Edits to a minibinder against a GreA/GreB family elongation factor from Aeromonas

The binder covered a patch of β-strands and adjoining loops on the target, an Aeromonas elongation factor of the GreA/GreB family. This surface combined exposed hydrophobic side chains with acidic ones, and the 84-residue binder met it with two helices. All structures and binding outcomes described here were computed, and none has been tested by experiment.

Target sequence, possibly one domain of the protein: MPEIYLTKNGLLKLQRELKKLQDEIRECNREIGKTVSLDNDLRENPEFLALRTKVEYELPAKISLLSGILNNHVLVETTDHILSNECEFIGVGNAVFLEDDAGNERLVHILGFGESNPERAIASFDTPLAKALLDREIGDAVILPYQGKSVTYEVVAISRSPYLQ

Starting binder sequence: MHYEPASRDSKKRVRKLARRMLSELQRILIENSPEMSADETRFFIKAVRMLRRIAKGDDPRDQAESIEELVGFAFEELERLRNN

Predicted structure:
């Protein structure tokens, strides 16, 4: 069963994005109404065609996706893995500290849908990076991409991610 | 043959201490690693590895002395991280 994970912060982010998209549809519909009242050759008007495409196809597709996720997800903070503070194997909601054979460190937070942020070392659970780490244990060797290369790391430490509420 | 039940109890207490310290050191390493020097990072990695061996039941007599050493080093390093 494919589960979609969200952190509490990720849930709030998606709720705001959904509201933004809904507001955008209302604004586009208002602009369509103005354009229709001003121009008899509306089907040739580039602004009207762009607004219509946005309202009929682009925005509804995004809204449908986000609404589905908001209606059917698992909150990371409420999972047994996080509630028990499991730190012997990697699950969603963990921060993972890694070391290669040269002593270079790497930190990865495995969080929820749409939460990837390379600058903060966050990988969403459904990315290849997160999938390579999930279910691994302390002491395991894992091969991860780094700057276009494959690098072998050891899993040194696992904790609850500080990005979780 | 060794018949010392107190030795078994001492090993259990050492392993329990090691598991508690391990949980804290892992959190500290992860939360502070962006601000740590290479020497500090290497120390905490060694500390985490040492405590994990103790928690899994390696010979507690050798590990008891290592725990005291490790605790002392960990507190000194934590003070360095908190100070300018």
């Amino acid at each position: 069963m494919p589960e979609i994970y969200l952190t509490k912060n990720g849930l709030l982010k998606l709720q705001r994005e959904l509201k933004k998209l809904q507001d955008e549809i209302r604004e586009c519909n208002r602009e369509i109404g103005k354009t229709v009242s001003l121009d008899n050759d509306l089907r040739e008007n580039p602004e009207f065609l762009a607004l219509r495409t946005k309202v009929e196809y682009e925005l509804p597709a995004k809204i449908s996706l986000l609404s589905g996720i908001l209606n059917n997800h698992v909150l990371v903070e409420t999972t047994d893995h996080i509630l028990s503070n499991e730190c012997e194997f990697i699950g969603v909601g963990n921060a993972v500290f890694l070391e290669d054979d040269a002593g270079n460190e790497r930190l990865v937070h495995i969080l929820g849908f749409g939460e990837s942020n390379p600058e903060r070392a966050i990988a969403s659970f459904d990315t290849p990076l997160a999938k390579a780490l999930l279910d691994r244990e302390i002491g395991d060797a894992v091969i991860l991409p780094y700057q276009g290369k494959s690098v072998t790391y050891e899993v040194v430490a696992i904790s609850r991610s500080p990005y979780l509420q | 043959m060794h018949y010392e039940p107190a030795s078994r109890d001492s090993k259990k207490r050492v392993r329990k201490l090691a598991r508690r310290m391990l949980s804290e050191l892992q959190r500290i390493l992860i939360e502070n690693s962006p601000e740590m020097s290479a020497d500090e990072t290497r120390f905490f990695i060694k500390a985490v590895r040492m405590l994990r061996r103790i928690a899994k039941g390696d010979d507690p007599r050798d590990q008891a002395e290592s725990i005291e050493e490790l605790v002392g080093f960990a507190f000194e390093e934590l003070e360095r991280l908190r100070n300018n």

In the starting model, binder helix 1 contributed Q26, L29, I30 and S33, which lay against a group of target residues including F97, L107, A157 and I158. Binder helix 2 placed T41, I45 and R52 against target F97, E105, V156 and I138, while its R49 formed salt bridges with target E99 and E154. Every edit below refers to the binder. Each variant was made from the best design so far and compared with it, and its edits were carried forward only if predicted binding improved.

(1) S33N and T41D were made together. S33, in helix 1, had rested on target F97, and T41, in helix 2, on target F97 and E105. Predicted affinity decreased sharply relative to the starting design, and the edits were dropped. The variant could not be placed on the target with confidence. An aspartate near target E105 may have caused charge repulsion, but its effect could not be separated from that of the asparagine.

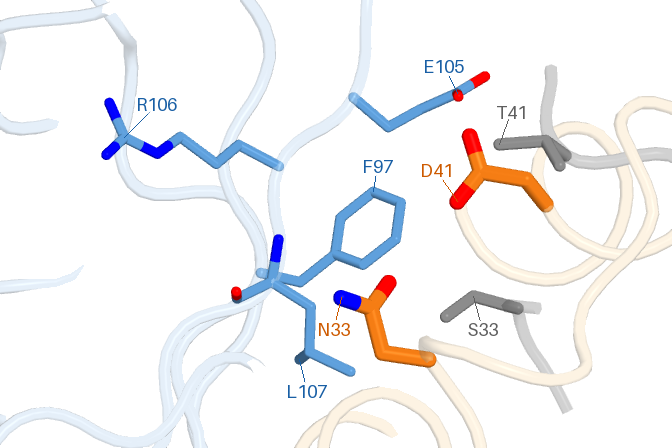
Binder edits S33N and T41D, laid onto the earlier design's pose near target F97, E105 and L107, with old side chains in gray, new ones in orange and target residues in blue. The close-ups each come from a single predicted structure, whose polar contacts are dashed; the text follows the consensus of the predictions, so the two can differ.

(2) T41R replaced the helix 2 threonine that lay against target F97 and E105. Modelled binding after this edit remained comparable, so threonine was retained. The arginine formed a salt bridge with target E105 but no longer packed against F97. The gain and loss may have offset each other, and exposed salt bridges often add little because water already stabilizes both charges.

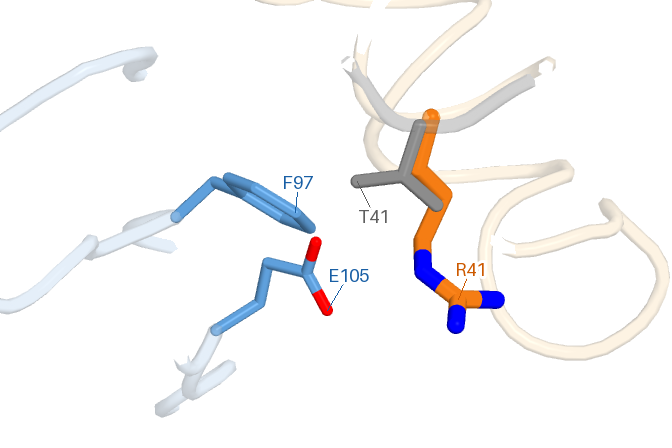
Binder edit T41R with target F97 and E105.

(3) E31K reversed the charge of a helix 1 residue that had only grazed target P162. Predicted binding suffered greatly, and the edit was discarded. No reliable binding arrangement emerged. So faint an original contact did not explain the loss, although the glutamate may have served a purpose within the binder itself.

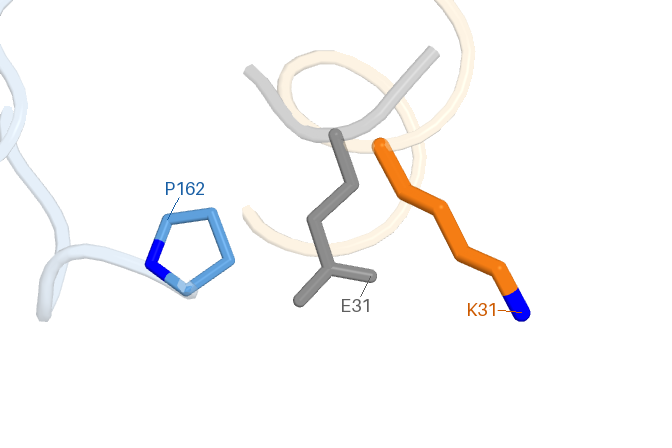
Binder edit E31K, laid onto the earlier design's pose, with target P162.

(4) L29F and T41M enlarged one side chain on each helix. L29 had packed against target F97, and T41 against target F97 and E105. The pair gave a much worse binder in the prediction and was not kept. The model no longer settled on a dependable pose. Added bulk may have crowded the target phenylalanine, though either edit could have been responsible.

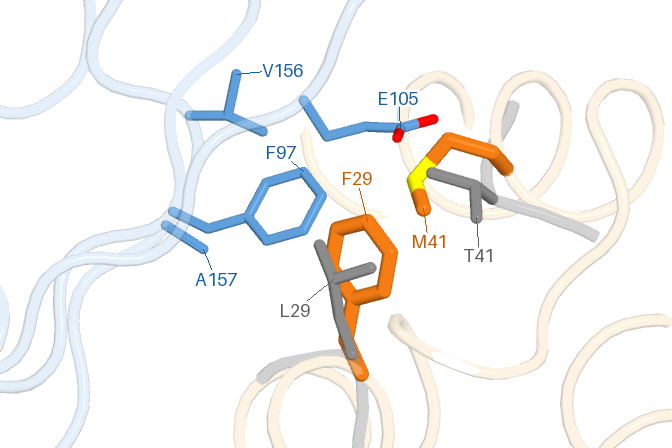
Binder edits L29F and T41M, laid onto the earlier design's pose, with target F97, E105, V156 and A157.

(5) R27T shortened a helix 1 residue that had made marginal contact with target S159. In terms of predicted binding, it was a step backward, and the starting design remained the best so far. The threonine touched S159 just as lightly, and binder V48 gained packing against target V156. These contacts did not account for the decline. Possible causes were the removal of a positive charge near an acidic surface and threonine's weaker preference for helices.

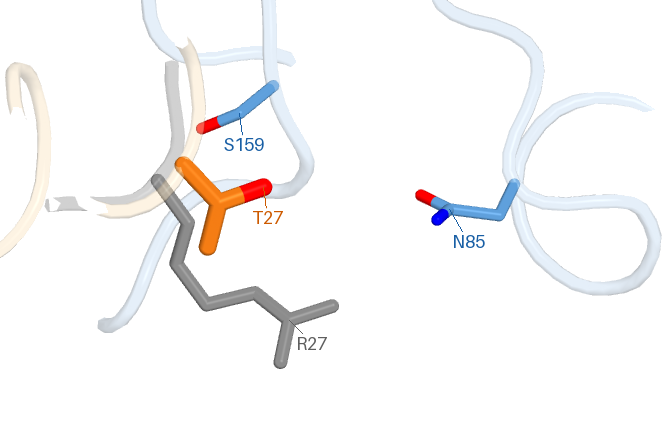
Binder edit R27T with target N85 and S159.

(6) V48I and R52N were both in helix 2, where V48 had brushed target V156 and R52 had lain against target I138. Predicted affinity increased, and the variant became the best design so far, with both edits carried forward. I48 lightly touched target A157 as well as V156, and N52 kept the packing against I138. Binder K56 gained a salt bridge with target E137, while binder T41 lost its packing against target E105. Helix 2 may have settled into a better fit, but neither edit was tested alone.

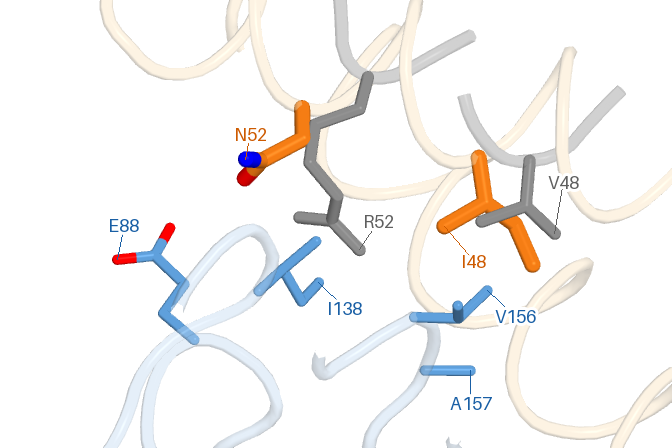
Binder edits V48I and R52N with target E88, I138, V156 and A157.

(7) L29I and I45T altered two hydrophobic residues, one on each helix. Both had contacted target F97, and I45 had also contacted target V156. Modelled binding deteriorated severely, and neither edit was retained. The position of the binder on the target became uncertain. Isoleucine branches closer to the backbone than leucine, and threonine is smaller and more polar than isoleucine, so either could have disturbed the packing around F97.

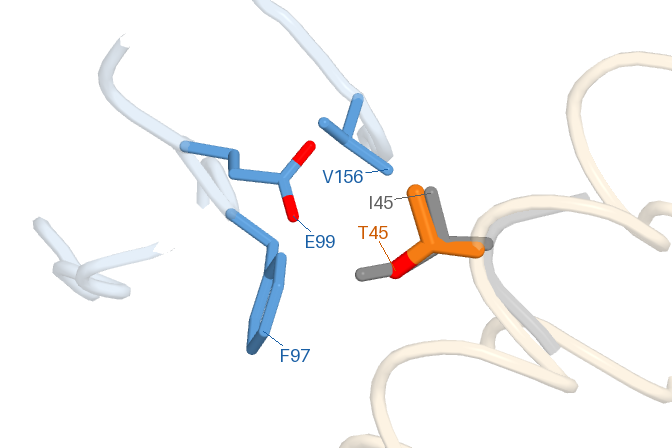
Binder edit I45T, laid onto the earlier design's pose, with target F97, E99 and V156.

(8) L29M changed only the helix 1 leucine that rested on target F97. Predicted binding suffered heavily, so leucine stayed. The methionine still packed against F97, although binder S33 lost its contact with that ring. The small change in contacts did not explain so large a decline. The site may have depended on leucine's branched shape, which a flexible, unbranched side chain of similar hydrophobicity could not reproduce.

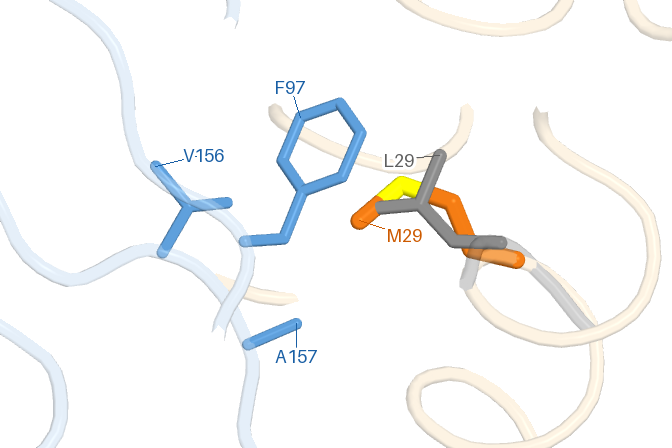
Binder edit L29M with target F97, V156 and A157.

(9) S23G removed a helix 1 side chain that had only just reached target N85. The edit gave essentially no change in predicted binding and was not adopted. The glycine made no persistent contact with the target, and binder S33 again lost its packing against target F97. Neither of the lost contacts appeared to contribute much in this design.

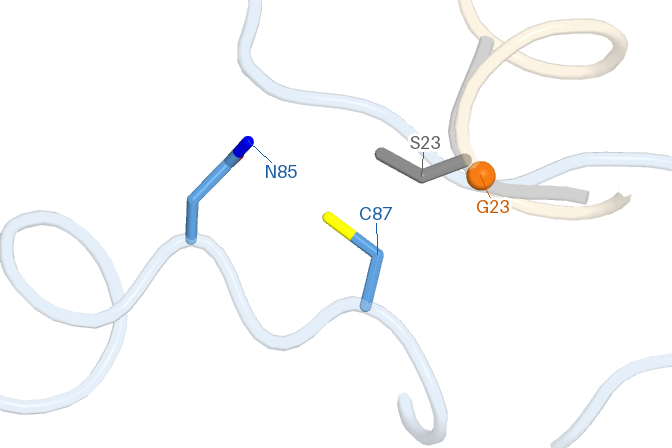
Binder edit S23G with target N85 and C87.

(10) Q26S shortened a helix 1 glutamine that had packed against target I138, A157 and I158 and formed a hydrogen bond to the I158 backbone. In terms of predicted binding, this was an improvement, and it was carried into the new best design so far. The serine contacted only target A157, and binder S33 no longer packed against target F97. The thinner set of contacts offered no direct explanation. A small side chain may have let the helix sit more comfortably against the strand, outweighing the lost hydrogen bond.

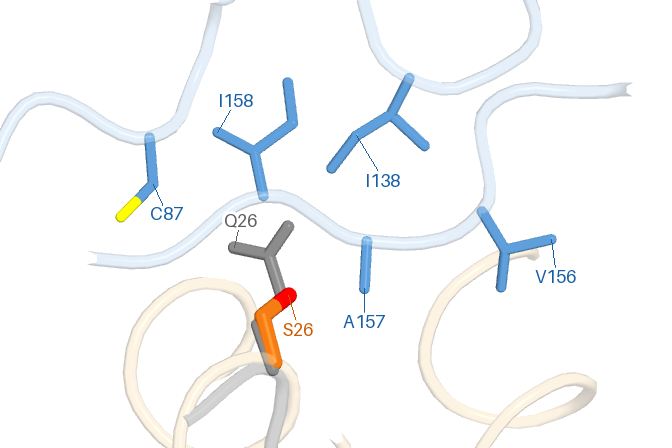
Binder edit Q26S with target I138, V156, A157 and I158.

(11) S26T added a methyl group to the new serine, which lay against target A157. Predicted affinity decreased steeply relative to the best design so far, and serine was kept. The threonine still contacted A157, and binder T41 regained packing against target E105. However, three interactions further along helix 1 disappeared: the salt bridge from binder R19 to target E88, the packing of binder L22 against target I138, and the hydrogen bond from binder S23 to target N85. Since the longer glutamine had been accommodated, the likely problem was branching next to the backbone, which may have displaced this part of the helix.

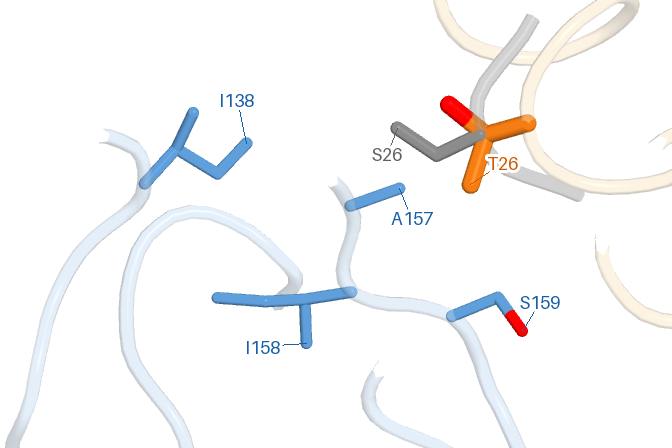
Binder edit S26T with target I138, A157, I158 and S159.

(12) L22R put a charged residue in place of the helix 1 leucine that packed against target I138. Modelled binding improved, and the variant became the best design so far. The arginine preserved the contact with I138 and added a salt bridge to target E88. Binder S23 also exchanged its hydrogen bond to target N85 for one to the backbone of target E86. Arginine probably suited this boundary between hydrophobic and acidic surface because its aliphatic stem could do the leucine's job while its tip reached the glutamate.

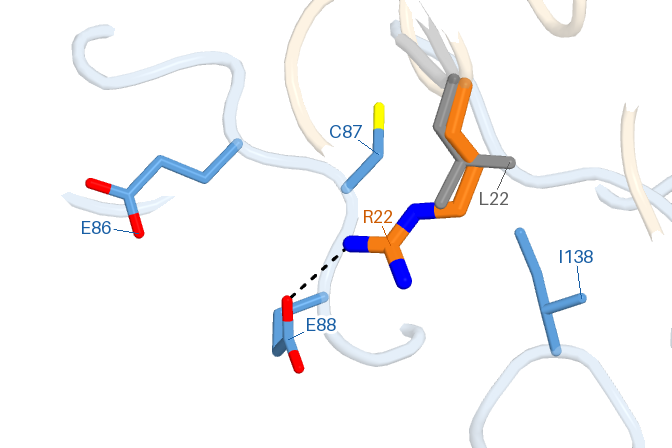
Binder edit L22R with target E86, E88 and I138.

(13) L29R made the same substitution at the helix 1 leucine facing target F97. Predicted binding suffered badly, and the edit was rejected. The arginine packed against F97 and formed a salt bridge with target E105, but binder I30 lost contact with target L107 and I158. Polar contacts also shifted: binder R19 paired with target E86, binder R22 bonded to the E86 backbone, and binder S23 switched from that backbone to that of target N85. The new interactions apparently could not compensate for poorer hydrophobic packing, consistent with a need for leucine's shape at this position.

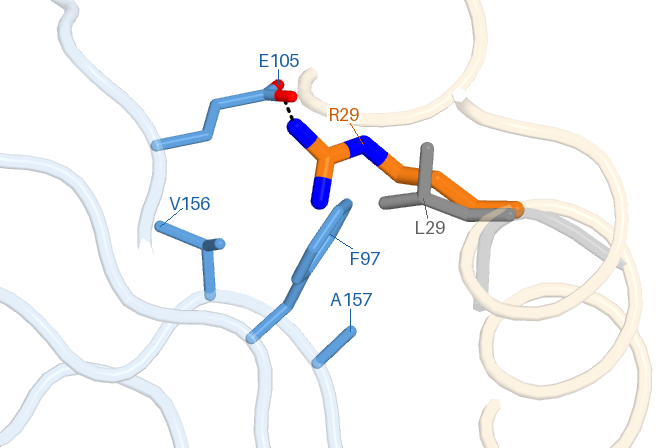
Binder edit L29R with target F97, E105, V156 and A157.

(14) N32D introduced a negative charge at a helix 1 position that had no lasting contact with the target. It produced no appreciable change in predicted binding, and asparagine was retained. The aspartate likewise stayed clear of the target, probably too far from its acidic residues for the charge to matter.

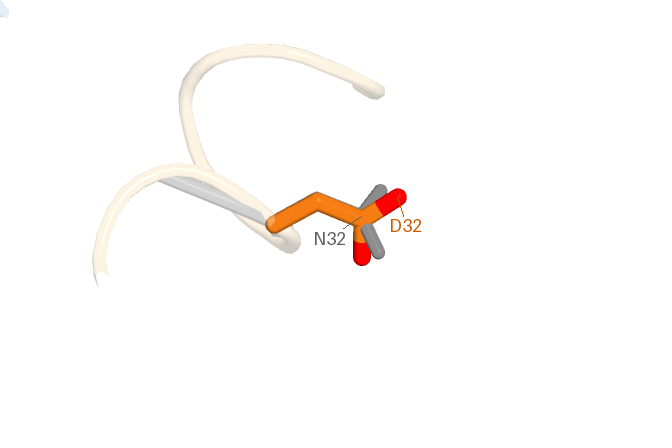
Binder edit N32D, with no target residue near enough to be drawn.

(15) T41H and I45N were made together in helix 2. T41 by now only skimmed target F97 and E105, whereas I45 packed against target F97 and V156. In terms of predicted binding, the pair was a large step backward and was dropped. H41 packed against target E105 and formed a hydrogen bond with it. N45 formed a hydrogen bond with target E99 and still touched V156, but it left F97, and binder S23 lost its bond to the target E86 backbone. Loss of hydrophobic cover over F97 was a plausible cause, although the edits were not tested separately.

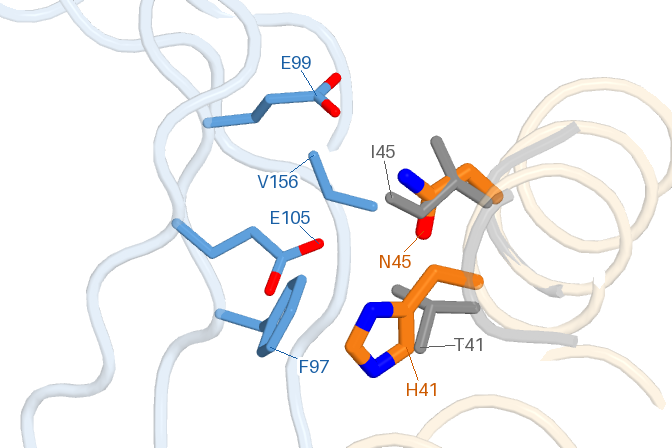
Binder edits T41H and I45N with target F97, E99, E105 and V156.

(16) S33W placed a large aromatic side chain in helix 1, where the serine had made only slight contact with target F97. Predicted affinity roughly matched that of the best design so far, and the edit was not taken forward. The tryptophan packed against target F97, E105 and L107 and formed a hydrogen bond with E105, while binder I30 gained contact with target P162. The position evidently had room for bulk, but the contacts did not reveal why the larger interface brought no benefit.

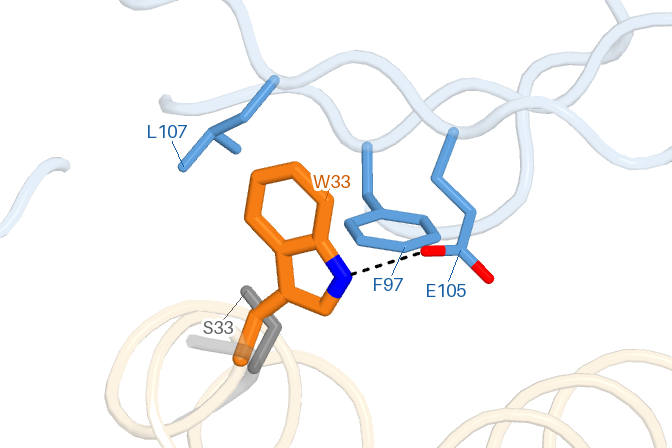
Binder edit S33W with target F97, E105 and L107.

(17) I30Y replaced the helix 1 isoleucine that nestled among target A95, F97, L107, A157, I158 and S159. Modelled binding deteriorated greatly, and isoleucine was kept. Of those partners the tyrosine retained only L107, lying instead against target H109 and P162. Binder I45 also lost contact with target F97, and the polar contacts of binder R19, R22 and S23 rearranged as in variant 13. The ring was probably too large for the hollow that the isoleucine had filled, and may have shifted both helices.

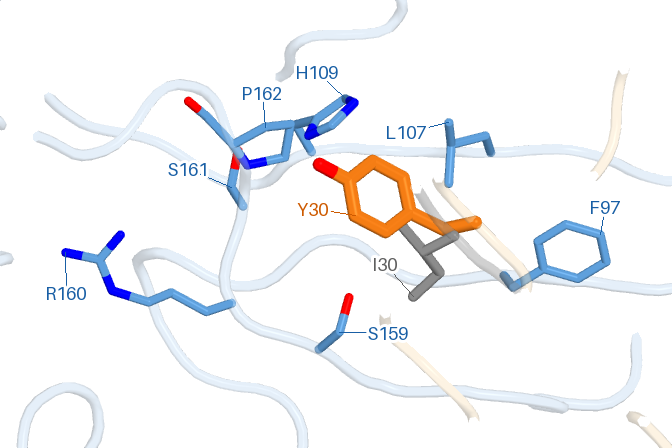
Binder edit I30Y with target F97, L107, H109, S159 and P162.

The best design overall was variant 12, which carried L22R, Q26S, V48I and R52N. It had a confidently modelled interface and was predicted to bind far better than the starting design.

Final binder sequence: MHYEPASRDSKKRVRKLARRMRSELSRILIENSPEMSADETRFFIKAIRMLNRIAKGDDPRDQAESIEELVGFAFEELERLRNN

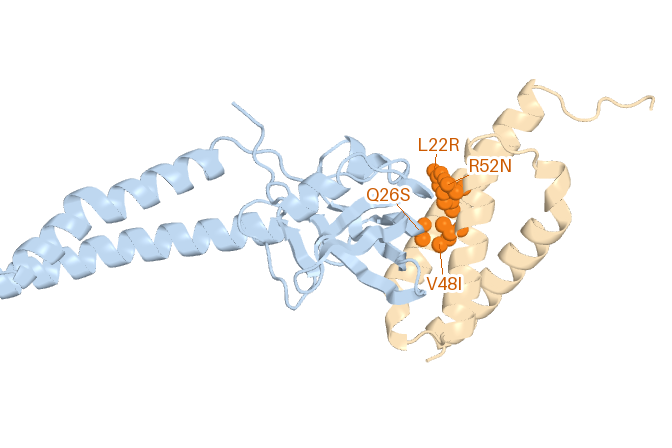
The whole final complex, with the target in pale blue, the binder in pale orange and the side chains that differ from the start as orange spheres.

Taken together, the predictions favored a closely fitted hydrophobic center on this target. Binder I30 filled the hollow lined by target A95, F97, L107 and A157 to S159, binder L29 rested on target F97, and binder I45 spanned target F97 and V156. Every variant that altered one of these three aliphatic residues was predicted to bind far worse, although I45 was changed only alongside other edits. Opposite target A157, serine at binder position 26 was preferred to both glutamine and threonine.

Around that center, the predictions favored long, positively charged side chains that met target glutamates without disturbing the packing. Binder R22 paired with target E88 while covering I138, and the unedited binder residues R49 and K56 paired with target E99 and E154 and with target E137, respectively. Binder N52 and K56 also formed hydrogen bonds to the target I138 backbone in the final model. I48 and N52 were supported only as a pair.

The edits to avoid, according to the models, were reshaping or adding polarity to the hydrophobic center, placing threonine at binder position 26 or 27, and reversing the charge of binder E31. Single edits at binder positions 23, 32, 33 and 41 were tolerated, but extra contacts with target E105, whether from arginine at 41 or tryptophan at 33, brought no predicted gain.